# Mutating a nanobody against a lipoyl-binding domain

The surface covered by this nanobody was a small hydrophobic patch, built from a phenylalanine, a leucine and two prolines and bordered by acidic loops. It belonged to a lipoyl-binding domain-containing protein from unclassified Candidatus Bipolaricaulota. Every structure and every verdict on binding here was computed rather than measured.

Target sequence: MKERKDILLPDLGEVEEVTVVGWLKRVGDLVAEGDDLVEVETEKTTFVVPAPASGRIERIAVEKGDKVRIGGLLGEIAID

Starting nanobody: QVQLVESGGGLVQAGGSLRLSCAASGFTHKFRILAWYRQAPGKEREWVAAIIVQTDEIKYADSVKGRFTISRDNAKNTVYLQMNSLKPEDTAVYYCYVFSVGQYWGQGTQVTVSA

Predicted starting complex, target first:
Amino acid sequence: MKERKDILLPDLGEVEEVTVVGWLKRVGDLVAEGDDLVEVETEKTTFVVPAPASGRIERIAVEKGDKVRIGGLLGEIAID
Amino acid sequence: QVQLVESGGGLVQAGGSLRLSCAASGFTHKFRILAWYRQAPGKEREWVAAIIVQTDEIKYADSVKGRFTISRDNAKNTVYLQMNSLKPEDTAVYYCYVFSVGQYWGQGTQVTVSA
Repeated sequence: MKERKDILLPDLGEVEEVTVVGWLKRVGDLVAEGDDLVEVETEKTTFVVPAPASGRIERIAVEKGDKVRIGGLLGEIAID
Repeated sequence: QVQLVESGGGLVQAGGSLRLSCAASGFTHKFRILAWYRQAPGKEREWVAAIIVQTDEIKYADSVKGRFTISRDNAKNTVYLQMNSLKPEDTAVYYCYVFSVGQYWGQGTQVTVSA
């Protein structure tokens, strides 16, 4: 019985795409719901994506400099 | 339980005004994005206006700039959309959107603008 929660880029409004600034966590880190995980940026602002659930970072799908569209996968959390 | 409840929709003549409200309750994490979207019959949902809470940046779709104003009242956990100079093309169901640790949508409120 193993559950997983995707870390997705939320809808930011008119913006269709962001650039990854950097991760604040690493694969294997334990996180609590709401913890800051990854910073992204647009031309005008930055935004920090939080953990959607408590668990362990199982996968980081994007790196600094990568472009990500709204709804795109940023990573995965394993939930025990 | 997280709830978003929109109100203030209705029927109005072109050139008129409406003020939409969205009361948020049950959130245990800070708000990160507050927004309004709308969906007209047979069309995809489209973004209308947003507040990026971290930076207080306010953004509007080109189709509503100068006519609509998004605002909030932190004491009441309420988001507003003041809609002025309404046009028939503004007819849609308007949805409140909140992002905190997840994406949350209200039930929608109908706005109908008659010619």

Numbering runs sequentially along each chain and follows no antibody scheme. Target residues are marked as such, and all others belong to the binder.

In the starting model, I33 of CDR1 lay against target L12 and F47, while F99 of CDR3 covered target P10, F47 and P50. R32 formed a salt bridge with target D36, and H29 and V101 met target E33. Y37, Y97 and Q103 hydrogen-bonded to target D11, and framework W47 rested on target G13 and E14. Each variant was made from the best design up to that point, called the parent sequence, and compared with it.

Variant 1. F99Y with V101T improved predicted binding. In CDR3, Y99 kept the old ring's contacts with target P10, F47 and P50. T101 stayed against target E33 and added a hydrogen bond to it, as threonine can by offering a hydroxyl in roughly the shape of valine. E57 also came into contact with target T45. The new bond was a plausible source of the gain, but neither mutation was tested alone. Both entered the parent sequence.

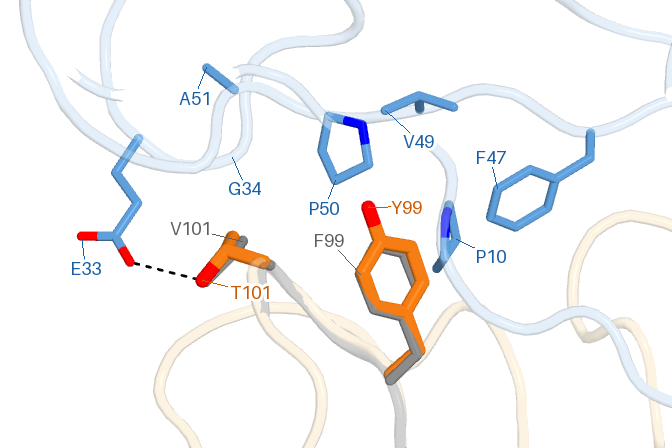
F99Y and V101T near target P10, E33, F47 and P50, with old side chains in gray, new ones in orange and target residues in blue. Only one of the repeated predictions is pictured each time, with dashes for its possible hydrogen bonds; the text counts only contacts that most of the models share.

Variant 2. R32Y, when placed in the parent sequence, shifted predicted binding unfavorably. The CDR1 arginine had paired with target D36 and hydrogen-bonded to the backbone of target G34 and V48. Tyrosine kept only the packing against target F47 and P50, and farther away Y97 lost its bond to target D11. A large neutral ring may have fitted this acidic edge less well. The mutation was dropped.

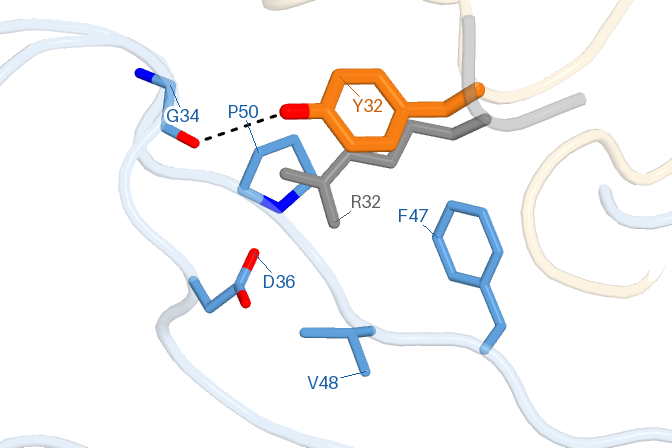
R32Y beside target G34, D36, F47, V48 and P50.

Variant 3. When Y99I was introduced into the parent sequence, predicted binding was greatly weakened. Y99 had spanned target P10, F47 and P50, whereas the variant could not be placed reliably on the target, leaving its contacts unknown. Isoleucine is hydrophobic, but it probably could not replace the broad, flat face that a ring presents to prolines. Y99 stayed.

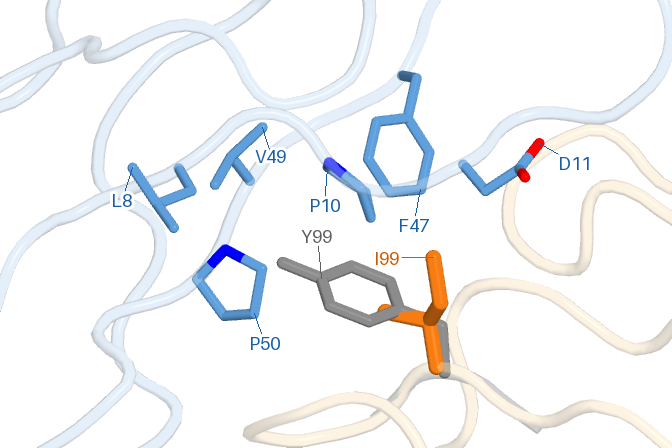
Y99I overlaid on the parent pose, near target P10, F47 and P50.

Variant 4. As a result of Q103I, computed affinity decreased sharply. This CDR3 glutamine had touched target P10 and hydrogen-bonded to the backbone of target D11. No dependable arrangement emerged with isoleucine, whose branched, nonpolar side chain may have been a poor neighbor for that polar loop. The parent sequence was retained.

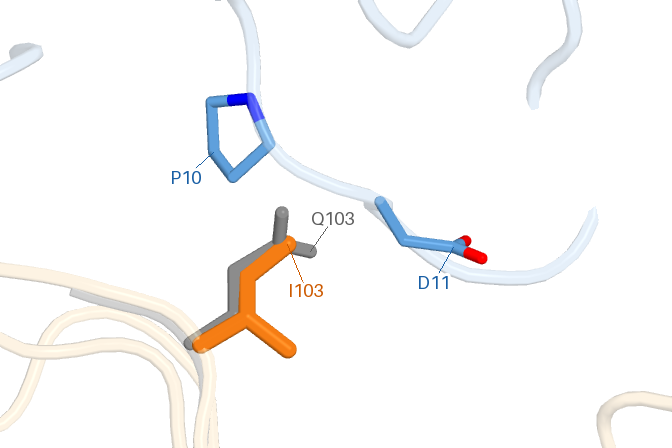
Q103I overlaid on the parent pose, beside target P10 and D11.

Variant 5. For Y99N with T101I, the prediction was a large setback. The pair removed both the ring over target P10, F47 and P50 and the hydroxyl bonded to target E33, and the modelled complex became uncertain. A polar group facing a hydrophobic patch and a nonpolar group facing an acid were both plausible liabilities, but their effects could not be separated. Neither was kept.

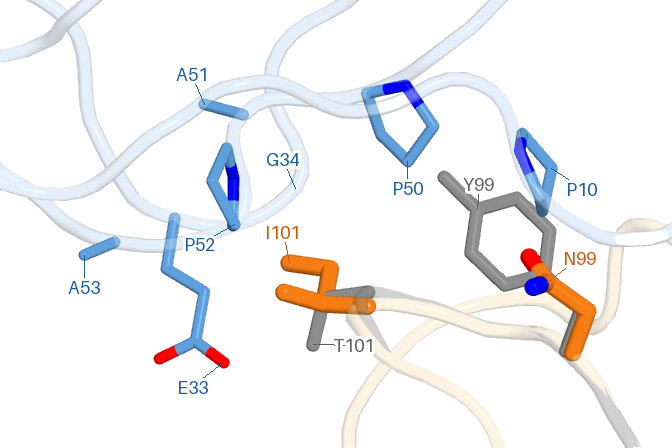
Y99N and T101I superimposed on the parent pose, near target P10, E33 and P50.

Variant 6. E57Y with Q103H greatly weakened predicted binding. E57 in CDR2 had rested against target T45, and Q103 had engaged target P10 and D11. The variant gave no trustworthy structure from which to read new contacts. Together with Q103I, this suggested that position 103 was sensitive to replacement, although E57Y could also have been responsible. Both were discarded.

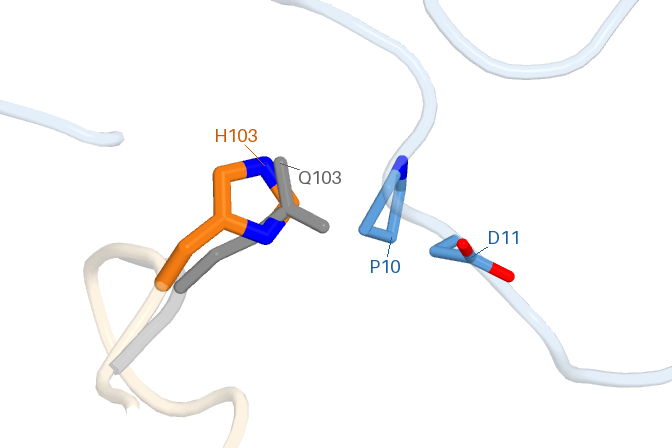
Q103H superimposed on the parent pose, beside target P10 and D11.

Variant 7. S100P, placed in the parent sequence, caused a large unfavorable shift in modelled binding. Serine had only grazed target P50, yet the proline variant had no well-defined position on the target. Direct contacts explained little here. Proline restricts the backbone and lacks an amide hydrogen, so it may have distorted CDR3 between the contact residues Y99 and T101. Serine remained.

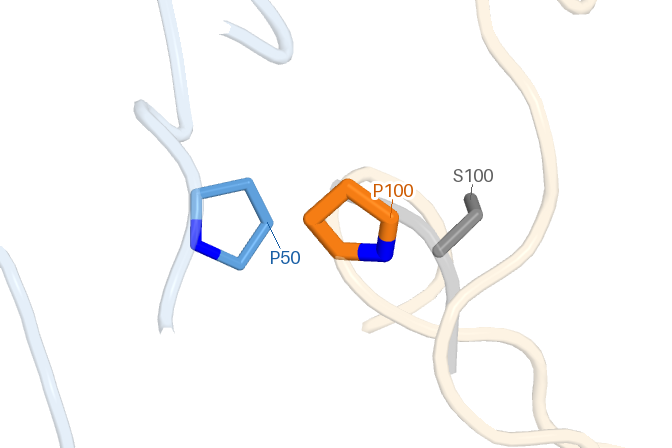
S100P next to target P50.

Variant 8. When Q54F was introduced, predicted binding was much weakened. Q54 in CDR2 had lain against target V48 and hydrogen-bonded to its backbone. An exposed strand backbone suits an amide partner, and a phenyl ring can offer it no equivalent bond. That mismatch or the added bulk may have mattered, though the new model was too uncertain to tell. Q54 was kept.

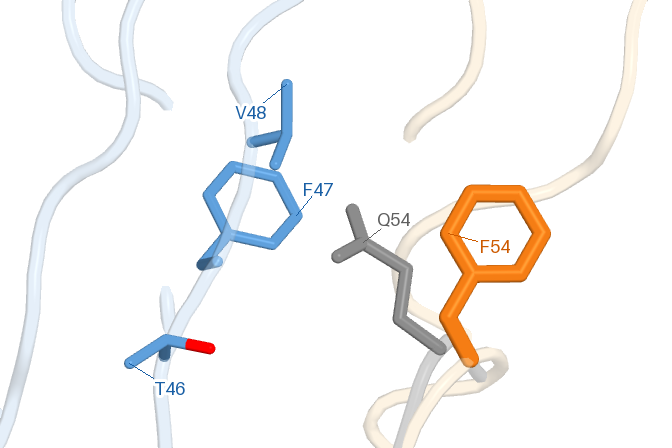
Q54F laid onto the parent pose, along target T46, F47 and V48.

Variant 9. With Y97L, computed affinity held about level. The CDR3 tyrosine had hydrogen-bonded to the backbone of target D11, while leucine made no consistent contact. Q103 also lost its hold on target P10 and D11, and I33 gained contact with target P10. These bonds to the target loop therefore seemed dispensable, or at least open to compensation. With no gain predicted, the parent sequence stayed as it was.

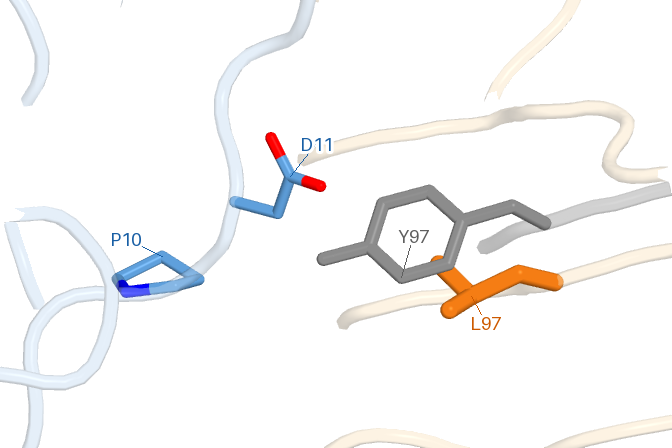
Y97L near target P10 and D11.

Variant 10. R32H with T55S amounted to a neutral change in predicted binding. H32 still met target F47 and P50 but lost arginine's salt bridge and backbone bonds. In CDR2, S55 touched target T45 without threonine's hydrogen bond. New packing, by I33 on target P10 and by I52 on target L12 and F47, may have compensated. Losing arginine's polar contacts was thus not always costly, which hinted that size had also counted in R32Y. Neither mutation was carried forward.

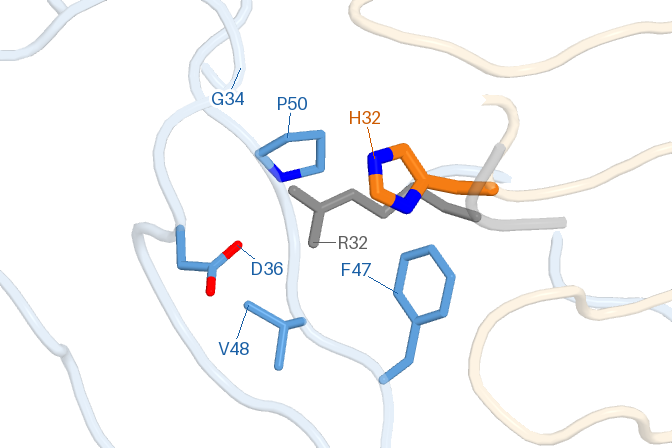
R32H beside target G34, D36, F47, V48 and P50.

Variant 11. R32W with T101K severely weakened predicted binding. The parent residues had bonded to the loop carrying target E33, G34 and D36, and the variant could not be positioned with confidence. Lysine might seem a natural partner for that acidic loop, but a matching charge helps only if the side chain fits. Either its length or the bulk of tryptophan could have interfered. Both were dropped.

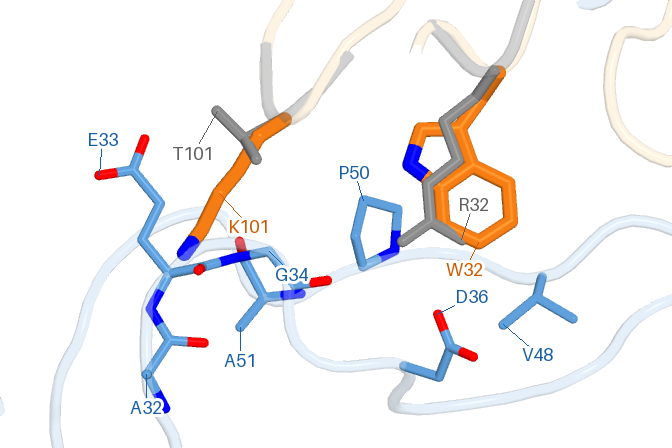
R32W and T101K laid onto the parent pose, near target E33, G34, D36 and P50.

Variant 12. S100M, when placed in the parent sequence, moved predicted binding in an unfavorable direction. Methionine, like serine, only brushed target P50, so the contacts did not explain the decline. Taken with S100P, the result suggested that serine suited the shape of CDR3, and it was retained.

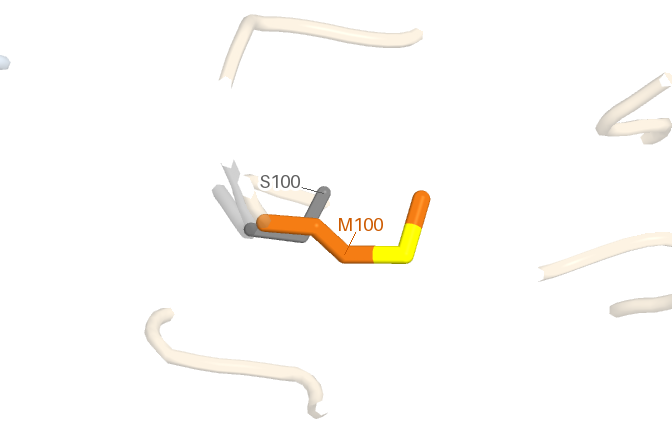
S100M, with no target residue close enough to be drawn.

Variant 13. When H29W was introduced into CDR1, modelled binding was greatly weakened. Tryptophan kept histidine's contact with target E33 and even added a hydrogen bond to its backbone. Across the interface, however, Y97 and Q103 lost their bonds to target D11. Similar losses had been tolerated with Y97L, so they did not account for the drop by themselves; the larger ring may have altered how the whole nanobody sat. H29 stayed.

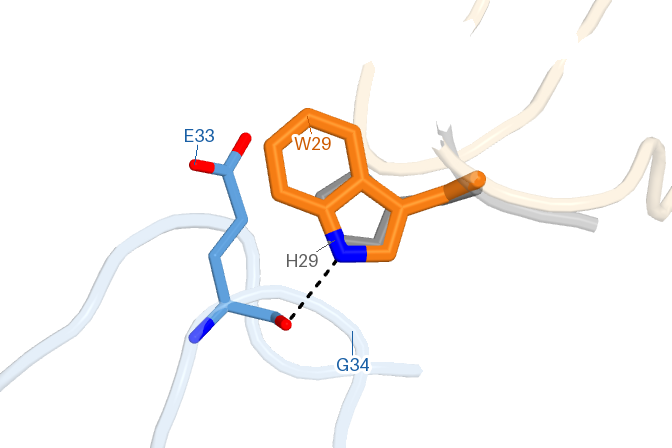
H29W beside target E33 and G34.

Variant 14. As a result of Y99L, expected affinity fell steeply. Where tyrosine had covered target P10, F47 and P50, leucine yielded no reliable complex. Two differently branched aliphatic residues had now fared alike as single mutations, strengthening the inference that this patch favored an aromatic ring over hydrophobicity alone. The mutation was discarded.

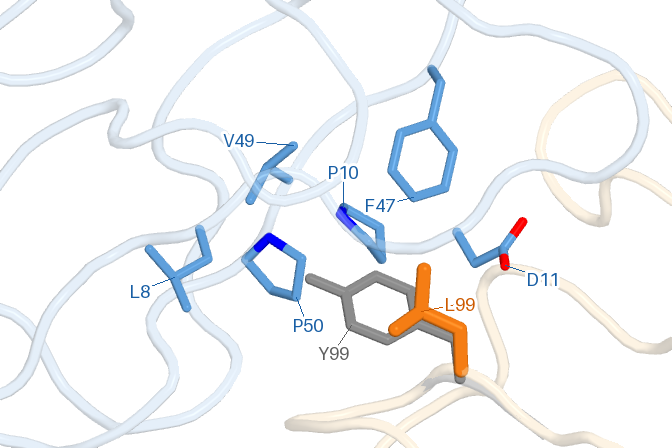
Y99L overlaid on the parent pose, near target L8, P10, F47 and P50.

Variant 15. For E57R with T101V, the computed result was a setback. Glutamate had rested on target T45, whereas arginine only skimmed target K44 and T45, bringing like charges near each other. V101 still touched target E33 but could not hydrogen-bond to it. H29 gained a bond to that glutamate, while Y37 lost its bond to target D11. The result fitted a useful role for the T101 hydroxyl without isolating it. Neither mutation was kept.

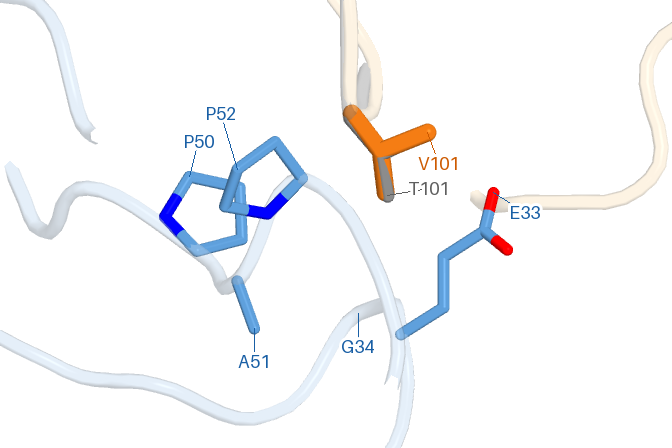
T101V near target E33, G34 and P50.

Variant 16. R32N with Y99R greatly weakened computed binding. The parent residues had both covered target F47 and P50, and no credible arrangement was found for their replacements. Asparagine could not form the salt bridge with target D36, and arginine put a charge where a ring had met a nonpolar surface. Earlier variants made position 99 the likelier cause, without proving it. The parent sequence was unchanged.

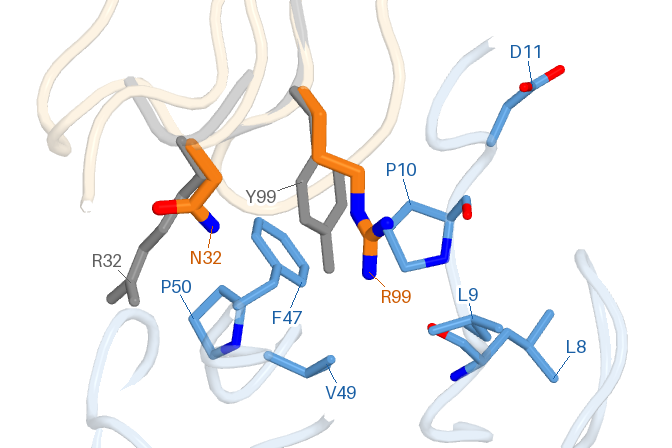
Y99R and R32N superimposed on the parent pose, near target P10, D11, F47 and P50.

Variant 17. T55V, when placed in the parent sequence, shifted predicted binding favorably. Threonine had hydrogen-bonded to target T45, while the similarly shaped valine made only glancing contact with target T45 and T46. E57 also left target T45. Elsewhere, Y37 gained a bond to the backbone of target G13, and Y97 settled against target D11. The local contacts did not explain the gain, but releasing CDR2 may have let the nanobody sit better on that other loop. T55V joined the parent sequence.

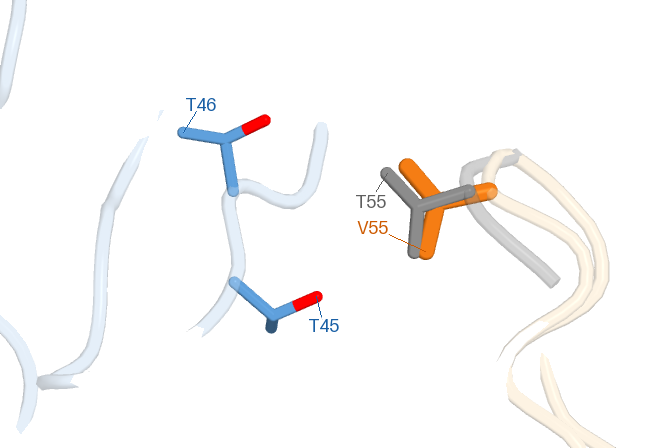
T55V beside target T45 and T46.

Variant 18. When I33F was introduced into the parent sequence, predicted binding was improved. Phenylalanine preserved the contacts of the CDR1 isoleucine with target L12 and F47 and extended them to target G13. The larger, flatter side chain probably covered this hydrophobic surface more fully, helped by the close approach that a glycine allows. I33F was carried forward.

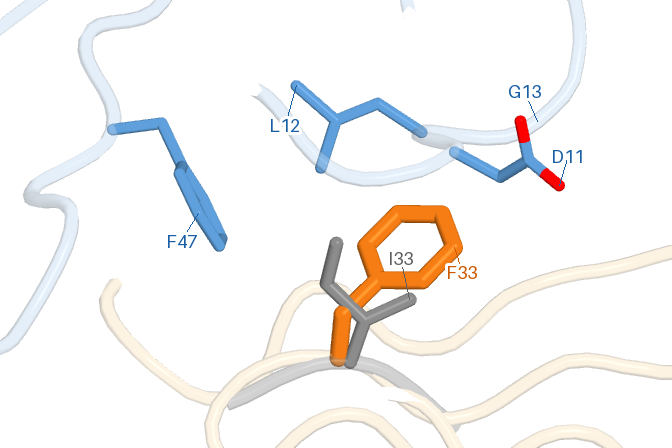
I33F among target D11, L12, G13 and F47.

Variant 19. As a result of F33Y with Q54F, computed affinity decreased greatly. Y33 hydrogen-bonded to the backbone of target L12 and G13 but no longer packed against target G13 or F47. F54 made no lasting contact, where glutamine had touched target F47 and bonded to the backbone of target V48. Q54F had already been damaging alone and may have sufficed here, so the effect of F33Y remained unknown. Neither was adopted.

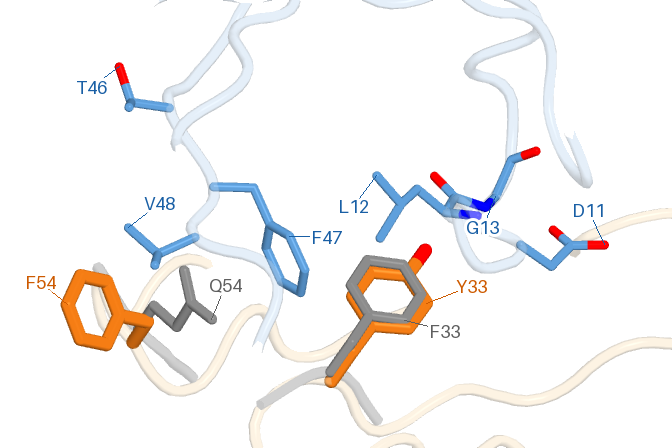
F33Y and Q54F near target L12, G13, F47 and V48.

The best design overall was variant 18, which carried I33F, T55V, F99Y and V101T. It was predicted to bind far better than the starting nanobody, and its interface was modelled with confidence. That model also showed a salt bridge from framework R45 to target D11 and a hydrogen bond from E57 to target T45.

Final sequence: QVQLVESGGGLVQAGGSLRLSCAASGFTHKFRFLAWYRQAPGKEREWVAAIIVQVDEIKYADSVKGRFTISRDNAKNTVYLQMNSLKPEDTAVYYCYVYSTGQYWGQGTQVTVSA

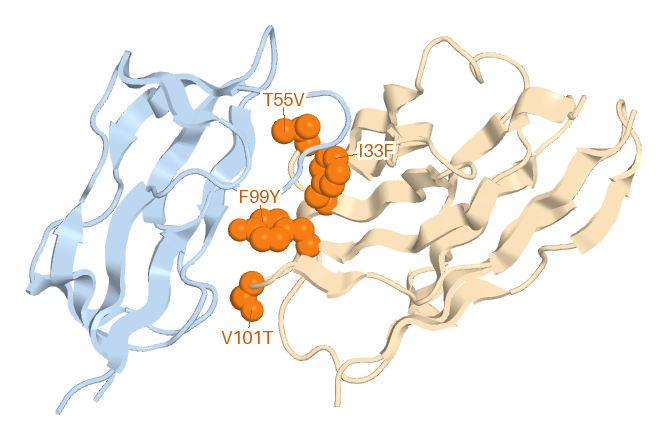
The final complex, with the target in pale blue, the binder in pale orange and side chains that differ from the start as orange spheres.

Against this target, the predictions favored aromatic rings over the hydrophobic center: phenylalanine at binder position 33 for target L12, G13 and F47, and tyrosine at position 99 for target P10, F47 and P50. Around that center they favored polar side chains, with Q54 at the backbone of target V48, Q103 beside target P10 and D11, and probably T101 at target E33. R32 suited target D36 and the nearby backbone, although histidine was tolerated there alongside T55S. Position 55 did better with valine than threonine, and position 97 accepted leucine.

The predictions disfavored nonaromatic residues at position 99, large rings at positions 29, 32 and 54, isoleucine at position 103, and proline or methionine in place of S100. An added hydrogen bond was no guarantee of better predicted binding, and a lost one was not always a penalty. The favored designs kept the central patch covered while staying in contact with the acidic loops on both sides.